Student: This site has a glutamate on a strand, right beside a mostly nonpolar patch. What does a binder make of it? The target is the sulfur carrier protein ThiS from Lolliginicoccus.

Target: MSTTTTIEARVNGEWRAMPRGSTLHDLLGILGLPAKGIAIAARGDIVPADQWDSHTVEAGDAIEIVTAVQGG

Starting minibinder: SELERKVKVAIKIVDFLYRTGDEDAFMGIMSLLRLIFRAEGISERALERALDLARRVRDGSEEAYRELRSIVVKILERVEAQ

Computed backbone of the complex, before any changes:
């Protein structure tokens, strides 16, 4: 599924590789998304924004990101 | 399905919004309701009602919370039956 240096998680229904140890905050940067106007659900629960810097993405996670503004 | 995932997330956002009043959650549910209602062909009038409920949920209305949550759950049941 992934190497020891990367993991894959399903983000908005699509598998995406990222560095092992990536946080939700890191994921937003990878996706080019702002930290405002966004809600994130991980493992079936909403993760409050003050936890994104410490919430590590695990291999196989299901993550849903909802933005108020359609990014291009 | 993608729509099913979005509706499931919407239910969670409604719960979180009611509990916290979080402004980002509010912006998210406003956007998600538009996407869901339009994908399901639900009228614009019903959408405007749901958006008004979301505003009242953000403001702490238990009645709006129960009503909005019920609406979104019914949409999930409809999507799952497809």
């Amino acid at each position: 599924m992934s190497t020891t240096t990367t993991i894959e998680a399903r983000v908005n229904g699509e598998w995406r590789a990222m560095p092992r140890g990536s946080t939700l905050h890191d994921l937003l940067g990878i996706l080019g998304l702002p930290a405002k106007g966004i809600a994130i659900a991980a493992r079936g629960d909403i993760v409050p924004a003050d936890q994104w810097d410490s919430h590590t993405v695990e291999a196989g996670d299901a993550i849903e990101i909802v933005t108020a503004v359609q990014g291009g | 399905s993608e729509l099913e995932r979005k509706v499931k997330v919407a239910i969670k956002i409604v719960d979180f919004l009611y509990r916290t009043g979080d402004e980002d959650a509010f912006m998210g549910i406003m956007s998600l309701l538009r996407l869901i209602f339009r994908a399901e062909g639900i009228s614009e009038r019903a959408l405007e009602r749901a958006l008004d409920l979301a505003r009242r949920v953000r403001d702490g209305s238990e009645e709006a919370y129960r009503e909005l949550r019920s609406i979104v759950v019914k949409i999930l049941e409809r999507v799952e039956a497809q």

Tutor: That glutamate is the target's E64, and the patch includes A39, I46 and V66. The binder meets them with its first two helices. Every structure and every effect on binding here is computed, and none is measured.

Student: What happens in round one, with the binder edits D24Y and L32V?

Tutor: Predicted affinity falls. On helix 2, D24 hydrogen-bonds to the backbone of the target's G37, and L32 rests against its V66. The variant cannot be placed reliably, so lost bonding or shorter reach are only guesses.

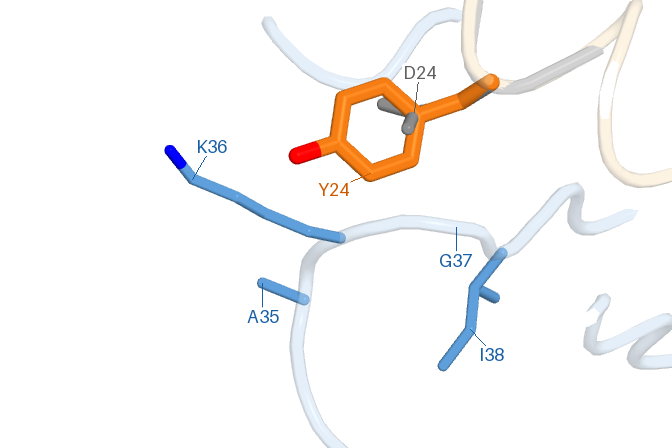
D24Y, laid onto the earlier pose near target K36 and G37, with the old side chain gray, the new one orange and target residues blue. The close-ups each come from a single predicted structure, whose polar contacts are dashed; only those that persist from model to model count as bonds in the text.

Student: Next, F16Y and L32Y?

Tutor: The score is about level, so the start remains the current lead. On helix 1, Y16 keeps phenylalanine's contacts with target I46 and P48. Y32 still meets V66 and adds a hydrogen bond to E64. The binder's K6 gains a salt bridge to E64 while its K12 leaves I46, so gains and losses may cancel.

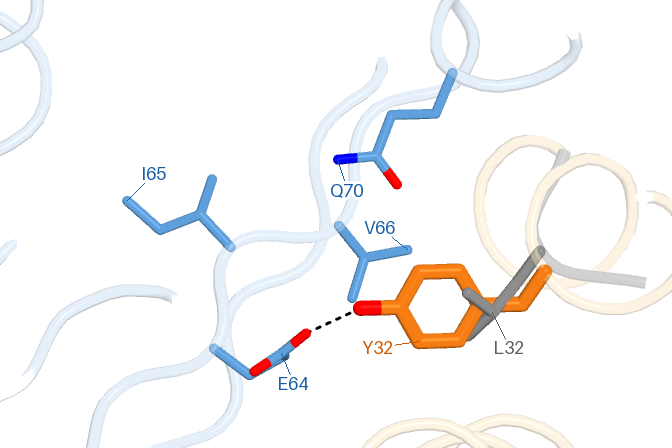
L32Y with target E64 and V66.

Student: How about I13M with M27R?

Tutor: Predicted affinity falls sharply. I13, on helix 1, lies against target I46 and V66, and M27, on helix 2, against A68. Both become flexible, unbranched replacements, one of them charged, but with no dependable pose I cannot apportion the loss.

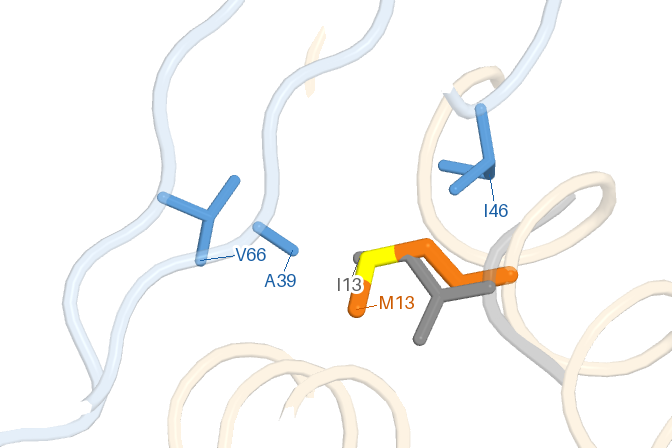
I13M with target A39, I46 and V66.

Student: And R5L with F16Q?

Tutor: That scores far below the current lead, and its placement is uncertain. R5, on helix 1, forms a salt bridge with target E64 and a hydrogen bond to the N12 backbone. Leucine's side chain can make neither, while glutamine removes the ring covering I46 and P48.

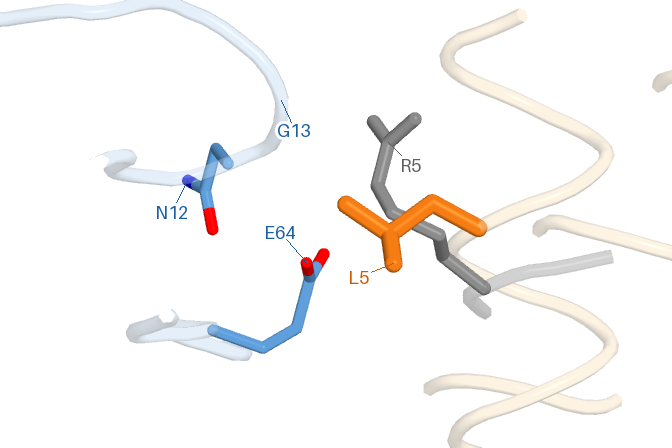
R5L with target N12, G13 and E64.

Student: What if R5L comes with L32Y?

Tutor: Again predicted affinity falls a long way, with no trustworthy pose. Since L32Y was tolerated alongside F16Y, suspicion rests on losing the arginine's polar contacts.

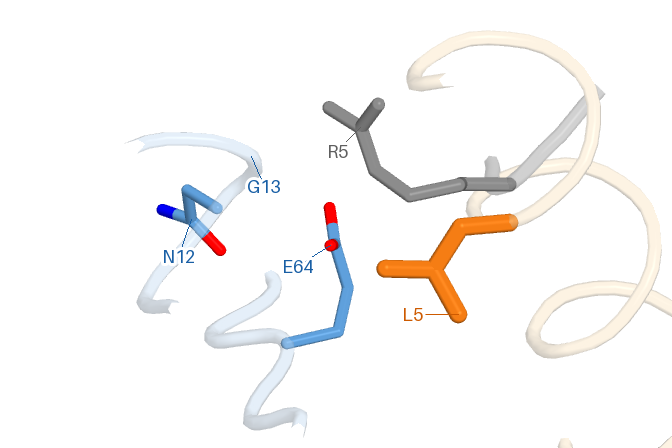
R5L beside target E64, N12 and G13.

Student: What do I13L and F16Y do?

Tutor: Predicted affinity rises greatly, and both edits carry forward in the current lead. L13 keeps target I46 and V66 and also reaches A39, while Y16 stays on I46 and P48. Leucine branches farther from the backbone than isoleucine, which may suit this patch, though the pair shares the credit.

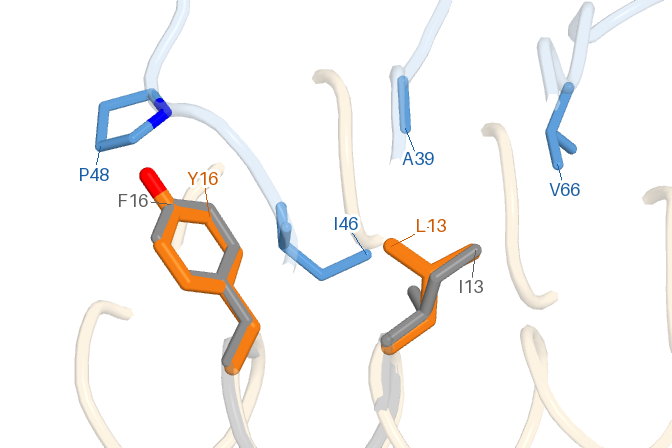
I13L and F16Y with target A39, I46, P48 and V66.

Student: From there, R5I and S31L?

Tutor: They score far below it. Besides R5's salt bridge, this gives up the hydroxyl of S31, a helix 2 residue that in the current lead hydrogen-bonds to target Q70 and the backbone of T67 and A68. The pose is unresolved, but both replacements plausibly leave polar partners unsatisfied.

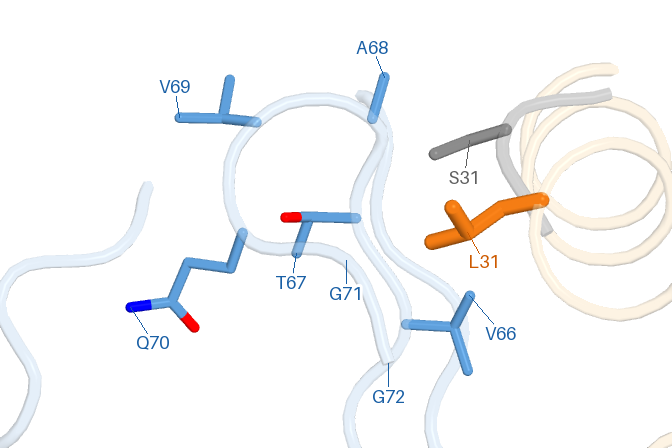
S31L with the target stretch from V66 to G72.

Student: How do R5N and M27S fare?

Tutor: Predicted affinity falls. N5 only grazes target R10 and E64, and S27 brushes A68, where methionine covered both G37 and A68. The shorter side chains seem to lack reach, and a new salt bridge from binder K12 to target D45 does not make up for it.

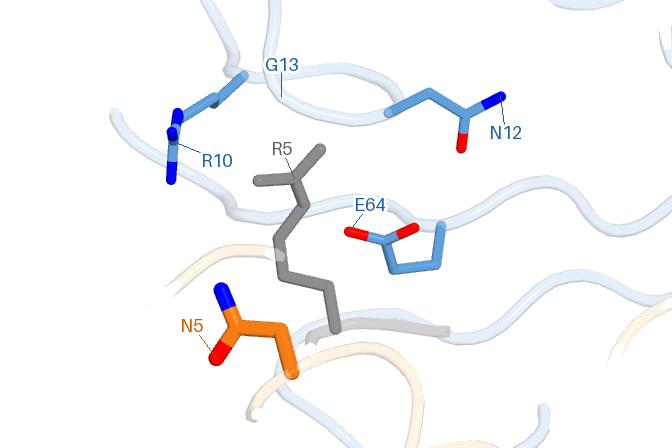
R5N with target R10, N12, G13 and E64.

Student: And R5N with L13F?

Tutor: This pair lands far below the current lead, with no settled pose. Asparagine again removes the charge facing E64, and a rigid ring may crowd the space leucine fills between target A39, I46 and V66.

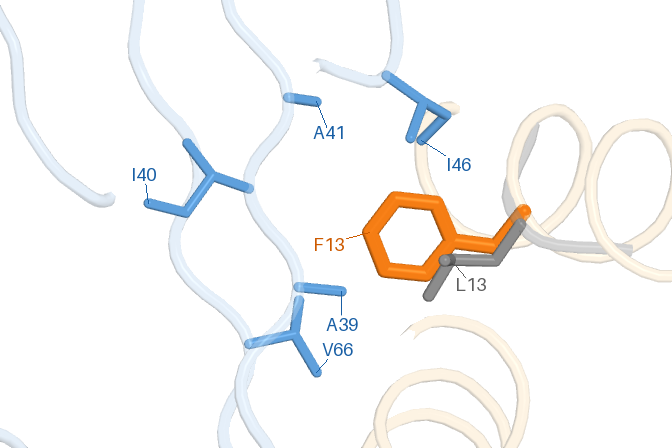
L13F with target A39, A41, I46 and V66.

Student: What about R5K and V9L?

Tutor: Predicted affinity falls steeply. V9, on helix 1, fits against target A41 and E64, where leucine might be too large. Lysine keeps the charge but lacks arginine's broad hydrogen-bonding tip. The pose is too uncertain to decide between them.

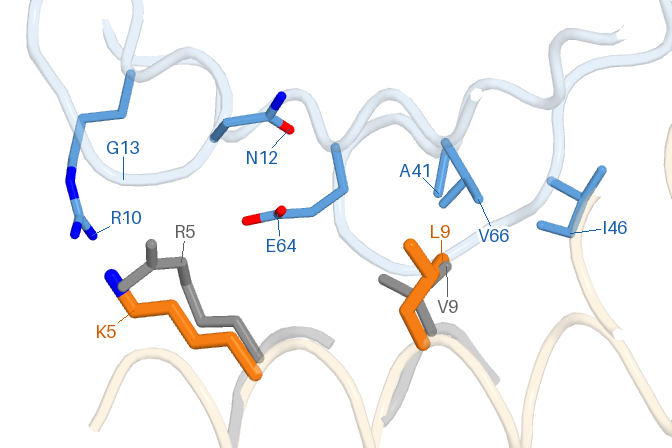
V9L and R5K with target N12, A41 and E64.

Student: Then L13K with D24E?

Tutor: The variant scores far lower and cannot be positioned with confidence. Lysine brings a charge to the nonpolar patch, which is probably costly, and the longer glutamate may miss aspartate's hydrogen bond to target G37.

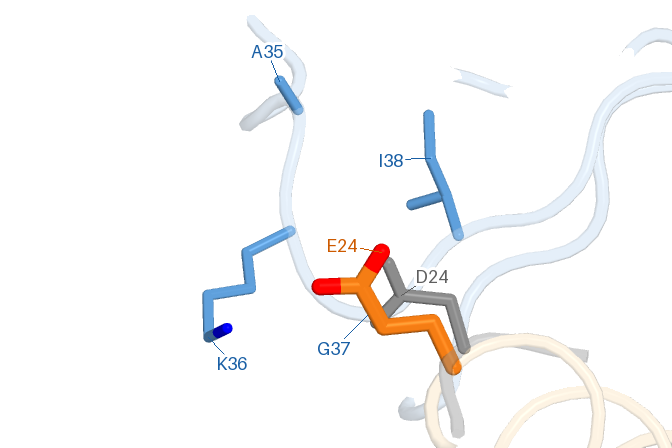
D24E, laid onto the earlier pose, with target K36 and G37.

Student: What comes of R5K with Y16F?

Tutor: A large fall in predicted affinity. F16 retains target I46 and P48, but K5 loses both the E64 salt bridge and the N12 hydrogen bond, and sits near the target's positive R10. Binder E2 also comes close to the like-charged E64. I infer that positive charge alone cannot replace arginine, though the missing tyrosine hydroxyl may contribute.

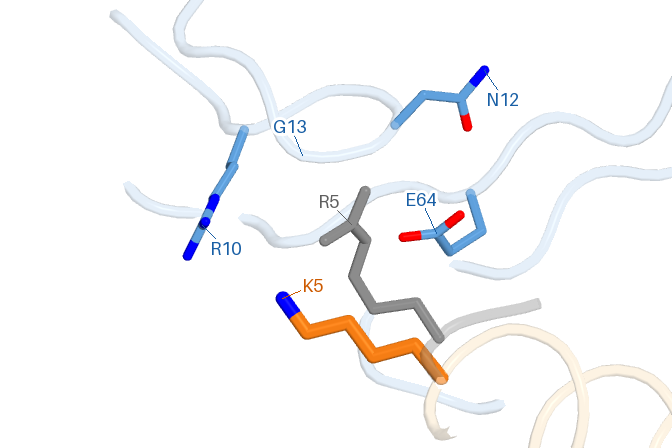
R5K with target R10, N12, G13 and E64.

Student: And Y16H with M27L?

Tutor: These score below the current lead. H16 keeps target I46 but loses P48, L27 keeps A68 but loses G37, and binder L13 slips off V66. The smaller ring and shorter chain appear to cover less surface.

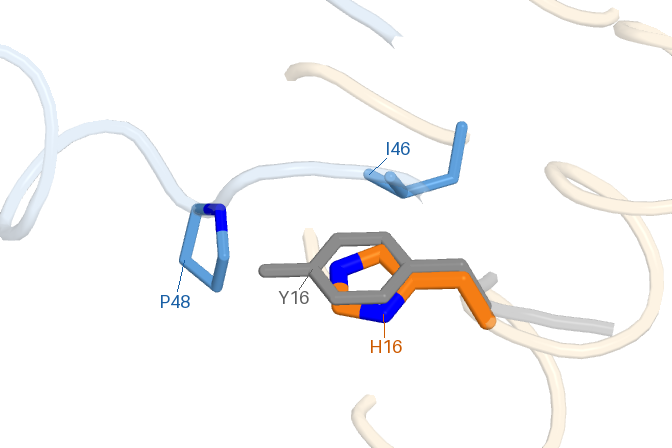
Y16H with target I46 and P48.

Student: How does L13F do with L32A?

Tutor: Predicted affinity falls heavily, and no reliable pose emerges. Both leucines touch target V66 in the current lead, so one edit may overfill that area while the other leaves a gap.

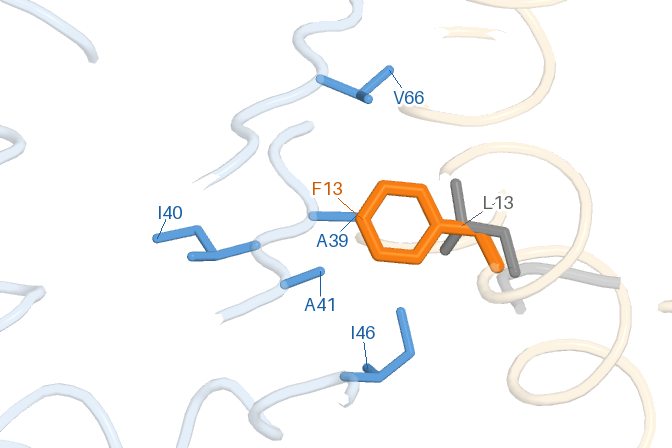
L13F beside target A39, I46 and V66.

Student: What about R5Y and D24V?

Tutor: Far below the current lead is where they score. Tyrosine cannot form a salt bridge with target E64, and valine's side chain cannot hydrogen-bond to G37. Either loss could matter, as the placement is doubtful.

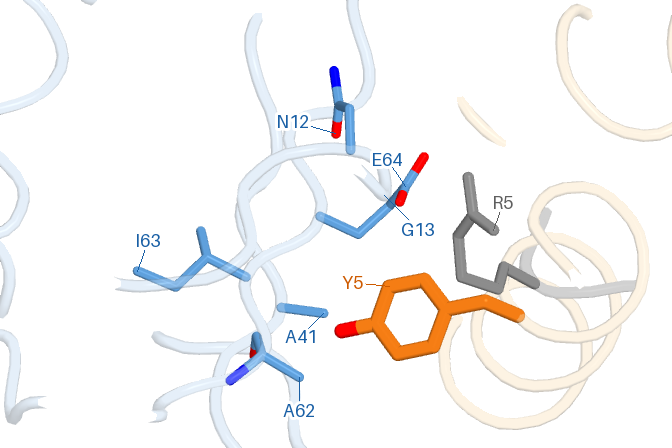
R5Y with target N12, G13 and E64.

Student: And M27K with L32G?

Tutor: Predicted affinity falls markedly, without a credible pose. Lysine puts a charge where methionine meets target G37 and A68. Glycine removes the side chain touching V66 and may also loosen helix 2.

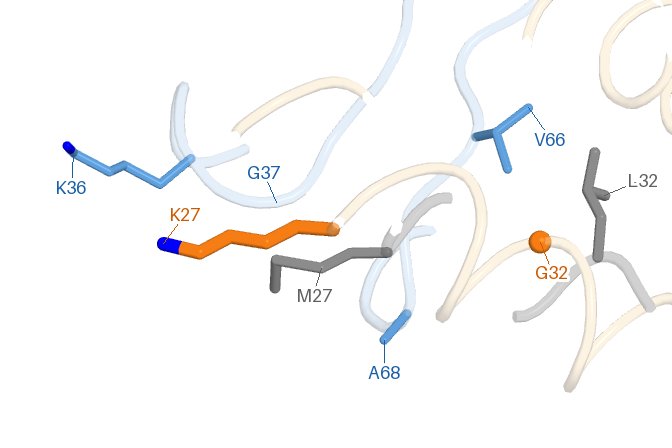
M27K and L32G with target K36, G37, V66 and A68.

Student: What happens with M27R and G28V?

Tutor: Predicted affinity rises, and this becomes the current lead. G28, on helix 2, hardly reached target V66, whereas V28 nestles against I38, A39, V66 and A68. R27 only skims A68. Some contacts go: binder V9 leaves A41, L13 leaves V66, and S31 loses its bond to T67. Valine filling empty nonpolar space is the likeliest explanation, but neither edit appears alone.

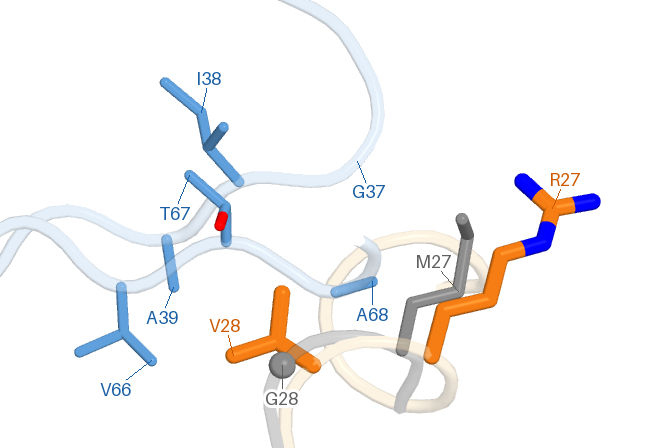
G28V and M27R with target G37, I38, A39, V66, T67 and A68.

Student: Which design comes out best overall?

Tutor: That one, carrying I13L, F16Y, M27R and G28V. It scores far above the start, and its interface is predicted with confidence.

Final design: SELERKVKVAIKLVDYLYRTGDEDAFRVIMSLLRLIFRAEGISERALERALDLARRVRDGSEEAYRELRSIVVKILERVEAQ

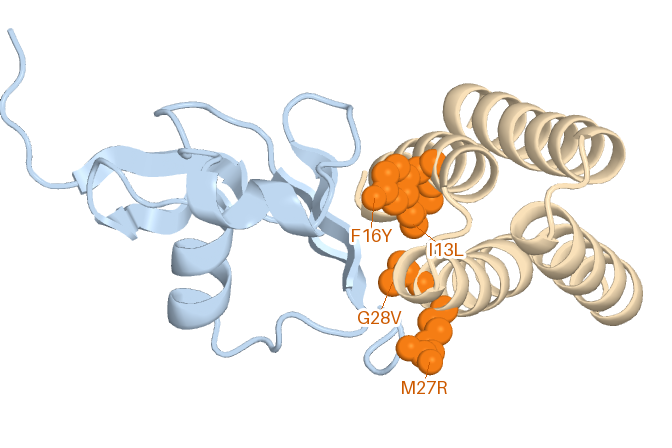
The final complex, with the target pale blue, the binder pale orange and side chains that differ from the start as orange spheres.

Student: So what does this target want from a binder?

Tutor: The predictions favor arginine at binder position 5, bridging to target E64 and bonding to the N12 backbone. Every variant replacing it scores lower, even with lysine, although each carries another edit too.

On the nonpolar patch they favor moderate aliphatic side chains: leucine at 13 against A39 and I46, valine at 28 against I38, A39, V66 and A68, and leucine at 32 against V66, where tyrosine can also be tolerated. Position 16 suits a large ring, tyrosine in the best design, over I46 and P48. Around these, V9 and K12 supply further packing, while the short, polar D24 and S31 bond to the target's backbone at G37 and A68. Position 27 is less clear, since the best design makes little contact there.

With the caution that edits come in pairs, the predictions argue against an aromatic or charged residue at 13, smaller side chains at 16 or 32, and nonpolar replacements for the binder's hydrogen-bonding residues at 5, 24 and 31.